Side-chain swaps in a minibinder against ribosomal protein uL10

The target is large ribosomal subunit protein uL10 from Planctomycetota, possibly a single domain of it.

Target sequence: MSKPIKDMIASEYDRRFVGVTGAVVVEIRGLDAKAVTTMRGTLATKGIKLTVVKNALARRSFKGGPLASLDKALKGPSALLTGAENSILVARAIVKVAKDEKKIVLKGAIFDGEYYDGEAGVQRLSDFPTRAEAQGKVVTLILSPARNIMGVVKTIQEKLEAGETIAKVA

Starting binder sequence: SEEEVRRELIRELREFRREFESEAAEEIYGIVLVLGMDNPAKALRIIREIRRNFREGKYAEVAEKLLELLQ

All structures and binding effects described here are computed predictions, and none has been measured.

1. E23P, in binder helix 2, scores level with the starting design, which remains the reference. Neither Glu23 nor the proline keeps a lasting contact with the target.

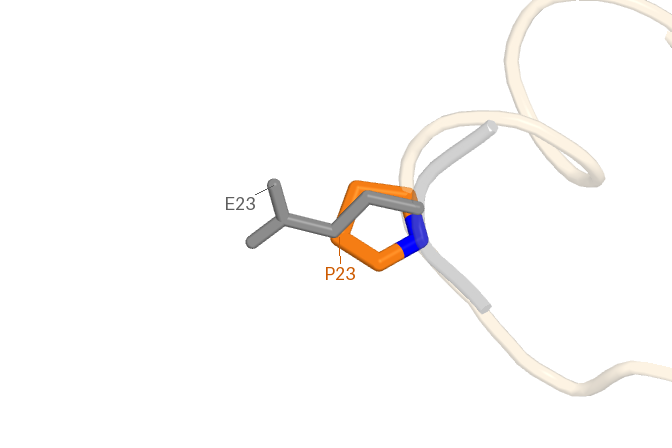
The E23P site, with the old side chain in gray and the new one in orange; target residues, blue elsewhere, are too distant to appear. Only one of the repeated predictions is pictured each time, with dashes for its possible hydrogen bonds; the description keeps to bonds found in a majority of the models.

2. E21R leaves predicted binding essentially unchanged and is not kept. This binder loop position does not engage the target with either charge. Binder Ala63 loses contact with target Leu141 at no evident cost.

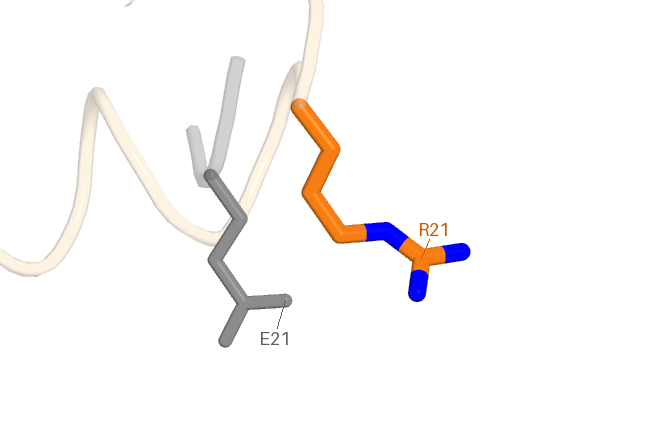
The E21R site, with no target residue near enough to draw.

3. L33R scores far above the reference and takes its place. On binder helix 2, Leu33 offers only hydrophobic contact with target Phe111 and Phe128. Arginine keeps both contacts, forms salt bridges with target Asp112 and Glu114, and hydrogen-bonds to the backbone of Phe111 and Asp112. Its long stem and charged tip appear well matched to a patch where aromatic rings lie beside acids. Nearby, binder Arg6 gains a salt bridge to Asp112 and binder Met37 reaches Phe111.

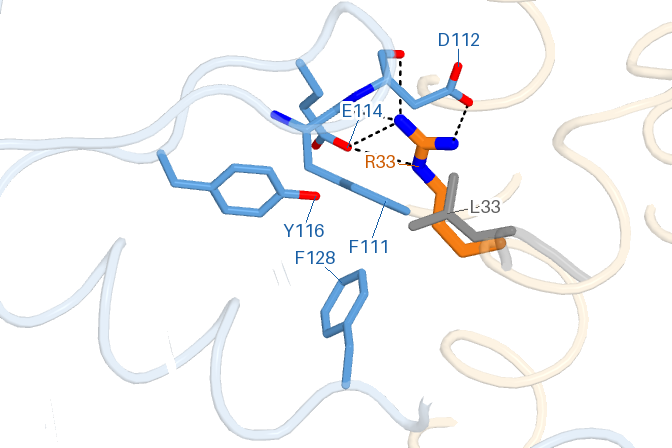
L33R beside target Phe111, Asp112, Glu114, Tyr116 and Phe128.

4. With A63L, in binder helix 4, predicted binding is greatly reduced. Ala63 only grazes target Val152, whereas leucine rests against target Leu141. Elsewhere, packing is lost between binder Arg6 and target Asp112, and between binder Met37 and target Phe111. The extra bulk may disturb the fit across the interface, and alanine stays.

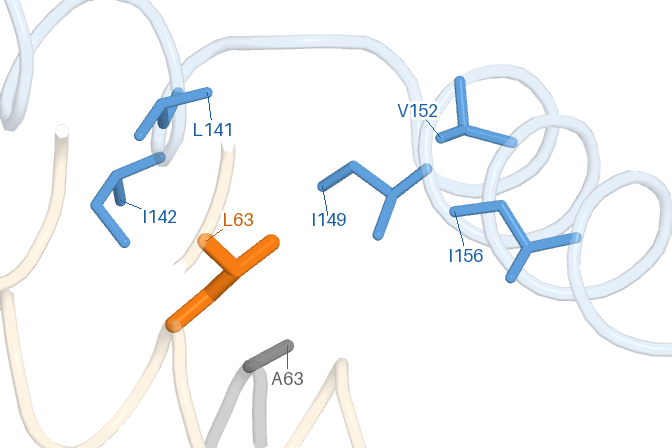
A63L among target Leu141, Ile142, Ile149, Val152 and Ile156.

5. The F54M mutant is far inferior by the score and is dropped. Neither side chain at this helix 3 position holds a steady target contact, yet binder Arg6 loses its salt bridge to target Asp112, and both it and binder Arg33 stop packing against that residue. The effect seems indirect, perhaps because the ring supports the binder's own fold.

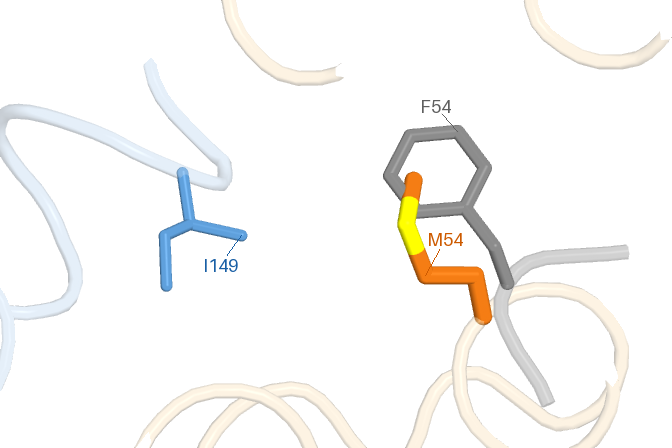
F54M with target Ile149.

6. R33H scores far below the reference, so arginine stays. The mutant cannot be placed reliably on the target, leaving its contacts unknown. Histidine is shorter and mostly neutral, and probably cannot reproduce the salt bridges to target Asp112 and Glu114.

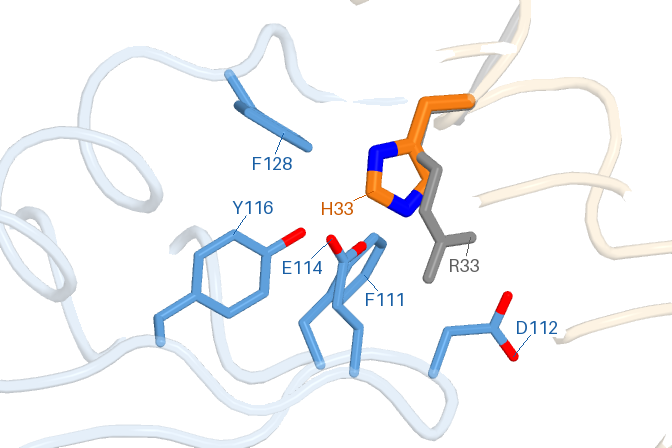
R33H laid onto the reference pose, with target Phe111, Asp112, Glu114, Tyr116 and Phe128.

7. Y59V, in binder helix 4, scores about the same as the reference and is not carried forward. Tyr59 lies against target Gly151 and Val152, while valine touches target Val153. This contact apparently does not require an aromatic ring.

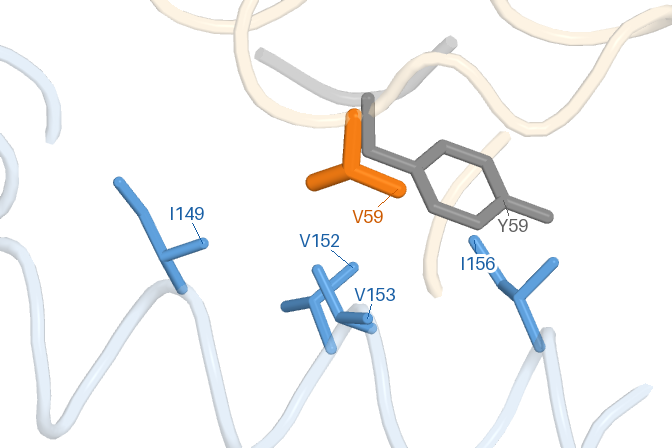
Y59V near target Ile149, Val152, Val153 and Ile156, with the old binder laid onto the new pose.

8. I31W sharply reduces predicted binding and is discarded. From binder helix 2, Ile31 meets target Lys137 and Val138. Tryptophan keeps these and adds target Ala134, but the binder shifts, losing the packing of its Glu27 against target Lys137 and its Val34 against target Pro129. The indole is probably too large for the space.

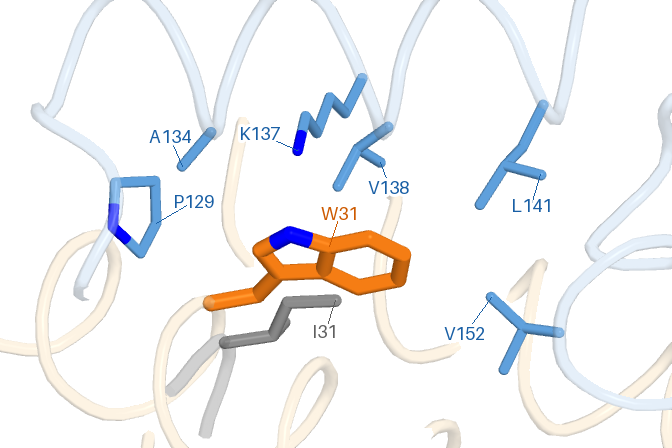
I31W with target Pro129, Ala134, Lys137, Val138, Leu141 and Val152.

9. R33Y is far inferior to the reference by the score and is set aside. No dependable bound arrangement emerges. Tyrosine could in principle suit target Phe111 and Phe128, but like leucine and histidine it lacks arginine's firm positive charge, which the neighbouring target acids seem to favor.

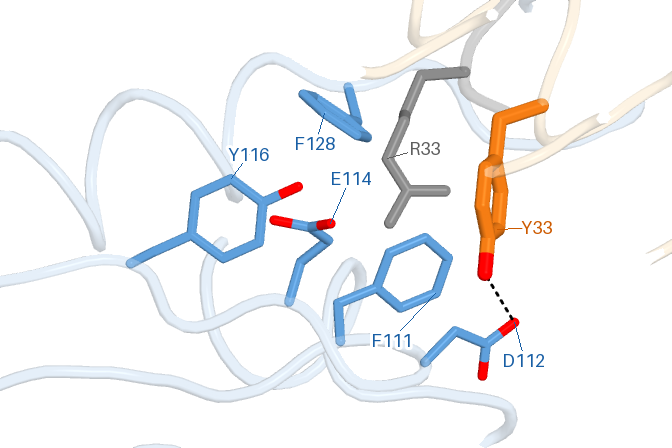
R33Y beside target Phe111, Asp112, Glu114, Tyr116 and Phe128.

10. M37Q improves predicted binding, and this mutant, which also carries Arg33, becomes the reference. Both side chains reach from binder helix 2 to target Phe111 and Asp112. Binder Val34 gains a backbone hydrogen bond to target Arg131, while binder Arg33 and Leu35 give up packing against target Phe111 and Gln135, respectively. A polar amide may suit these charged surroundings better than methionine does.

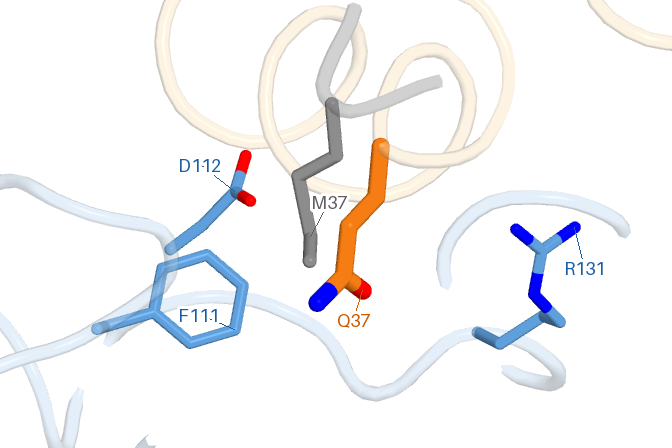
M37Q with target Phe111, Asp112 and Arg131.

11. The R6H swap, in binder helix 1, scores far below the reference and is not kept. Histidine still touches target Asp112, but a hydrogen bond replaces the salt bridge. Binder Ile10 parts from target Glu114, and binder Arg33 trades its hydrogen bond to the target Phe111 backbone for one to target Tyr116. A second positive charge at Asp112 therefore looks valuable.

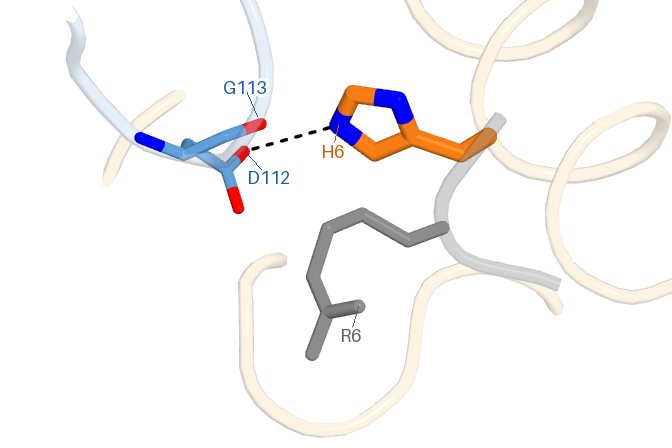
R6H next to target Asp112 and Gly113.

12. E21R, now made alongside Arg33 and Gln37, leaves predicted binding about where it is, and the reference stands. Again neither loop side chain settles on the target. The only contact lost is between binder Tyr59 and target Val152.

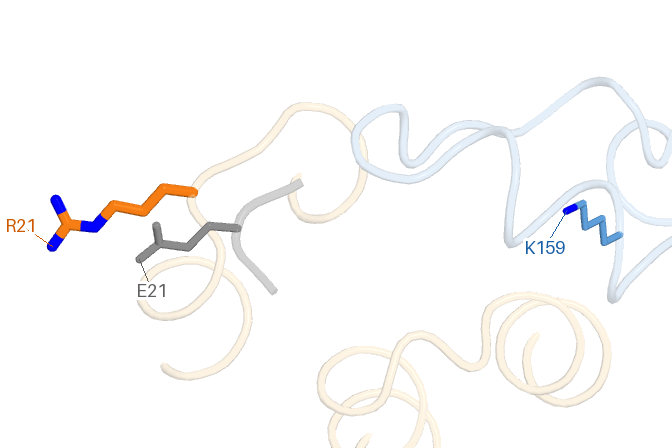
E21R with target Lys159.

13. L67I scores below the reference, so binder helix 4 keeps its leucine. Both isomers contact target Val138 and Ile142, and the contacts do not explain the difference. One possibility is that the β-branched isoleucine sits less comfortably in the helix.

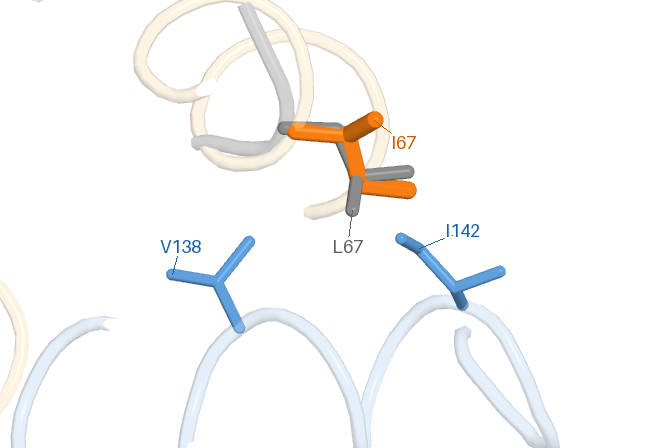
L67I against target Val138 and Ile142.

14. With V34I, in binder helix 2, predicted binding is much reduced, and valine is retained. Val34 touches target Arg131 and shares a backbone hydrogen bond with it. Isoleucine spreads across target Phe111, Phe128, Pro129, Arg131 and Ala134 but lacks that bond. Binder Arg6, Ile10 and Tyr59 also lose packing against target Asp112, Glu114 and Val152, respectively. One extra carbon may be enough to wedge other parts of the interface apart.

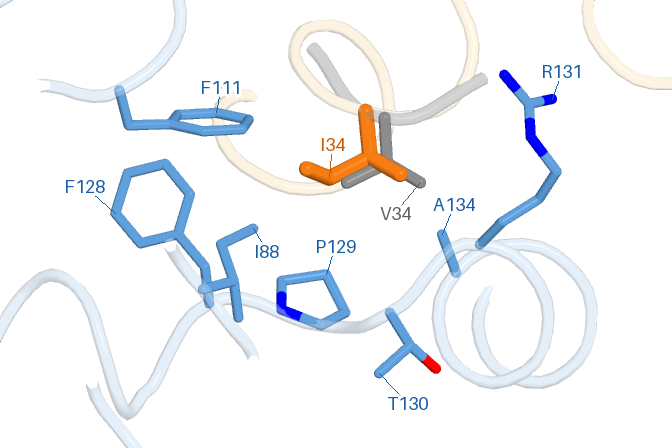
V34I near target Phe111, Phe128, Pro129, Arg131 and Ala134, with the old binder laid onto the new pose.

15. G30V is inferior by the score and is dropped. Gly30, in binder helix 2, just brushes target Phe128 and Pro129, and valine makes fuller contact with both. The binder moves, however: its Tyr29 leaves Phe128, its Tyr59 leaves target Val152, and its Val34 loses the hydrogen bond to target Arg131. New contacts with target Ala134 and Gln135 do not compensate. Glycine probably lets the helix approach closely.

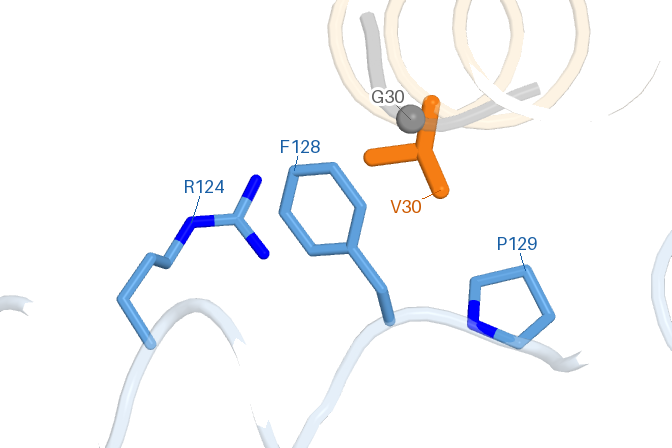
G30V with target Arg124, Phe128 and Pro129.

16. E23P, repeated on the design with Arg33 and Gln37, scores above the reference and replaces it. Position 23 still has no lasting target contact, and the only gain is between binder Val34 and target Phe111, so the contacts explain little. Proline may steady the start of helix 2. The same swap is neutral in the first mutant, which suggests that its value depends on the rest of the sequence.

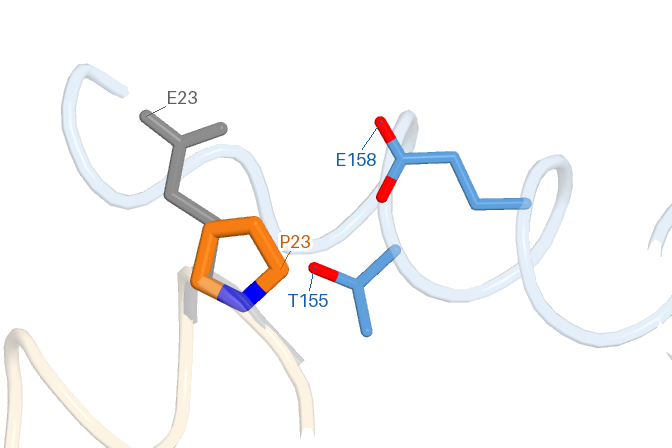
E23P with target Thr155 and Glu158.

17. R14H reduces predicted binding and is not adopted. From binder helix 1, Arg14 lies against target Glu114, forms a salt bridge with it and hydrogen-bonds to the backbone of target Tyr115. Histidine manages only a hydrogen bond to Glu114, probably for lack of reach and charge. Binder Glu26 also loses its salt bridge to target Arg124, and binder Val34 its hydrogen bond to target Arg131.

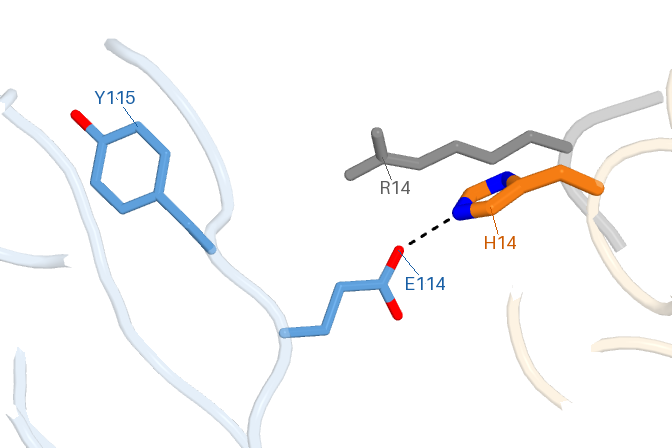
R14H beside target Glu114 and Tyr115.

18. The I10L mutant scores far below the reference, which stands. Ile10, in binder helix 1, rests on target Glu114, whereas leucine hardly reaches it. The binder shifts, and although its Gln37 gains a hydrogen bond to target Asp112, its Arg6 and Arg14 lose packing and its Tyr29 loses a hydrogen bond to Glu114. Isoleucine's shape may help hold these polar neighbours in register.

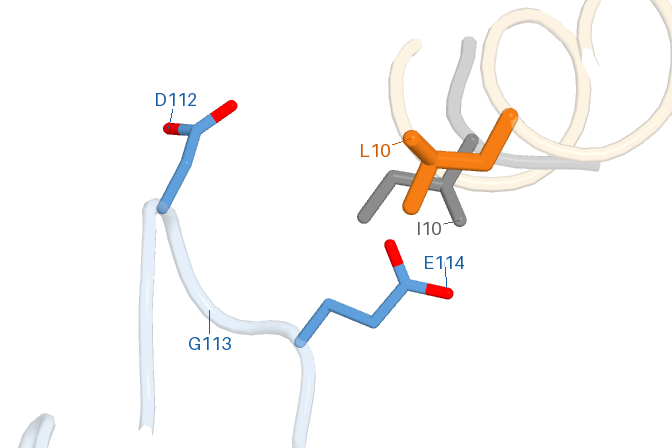
I10L with target Asp112, Gly113 and Glu114.

The best design overall combines L33R, M37Q and E23P. It scores far above the starting binder, and its interface is predicted with confidence.

Final binder sequence: SEEEVRRELIRELREFRREFESPAAEEIYGIVRVLGQDNPAKALRIIREIRRNFREGKYAEVAEKLLELLQ

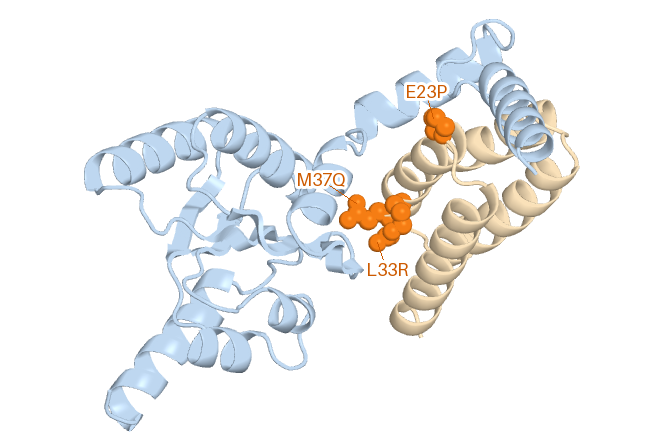
The whole final complex, with the target in pale blue, the binder in pale orange, and the E23P, L33R and M37Q side chains as orange spheres.

The predictions favor a binder that surrounds target Asp112 and Glu114 with arginines. Binder Arg33 brings the largest gain, pairing with both acids, bonding to the target backbone and lying against target Phe128. Binder Arg6 adds a salt bridge to Asp112, and binder Arg14 one to Glu114. Histidine is a poor substitute at all three positions, as is tyrosine at 33. Beside this cluster, glutamine is preferred to methionine at binder position 37, and proline at 23 helps once Arg33 and Gln37 are present.

At the nonpolar positions, predicted binding depends more on shape than on added contact. The favored binder residues are Ile10 against target Glu114, Gly30 near target Phe128 and Pro129, Ile31 against target Lys137, and Val34 with its backbone hydrogen bond to target Arg131. On helix 4, binder Ala63, Leu66, Leu67 and Leu70 cover target Val138, Leu141 and Ile142, though positions 66 and 70 are untested. The swaps tried at binder positions 21 and 59 make little difference. The predictions argue against added bulk at 30, 31, 34 and 63, against exchanging leucine and isoleucine at 10 and 67, and against replacing Phe54 with methionine, even though that residue has no steady contact with the target.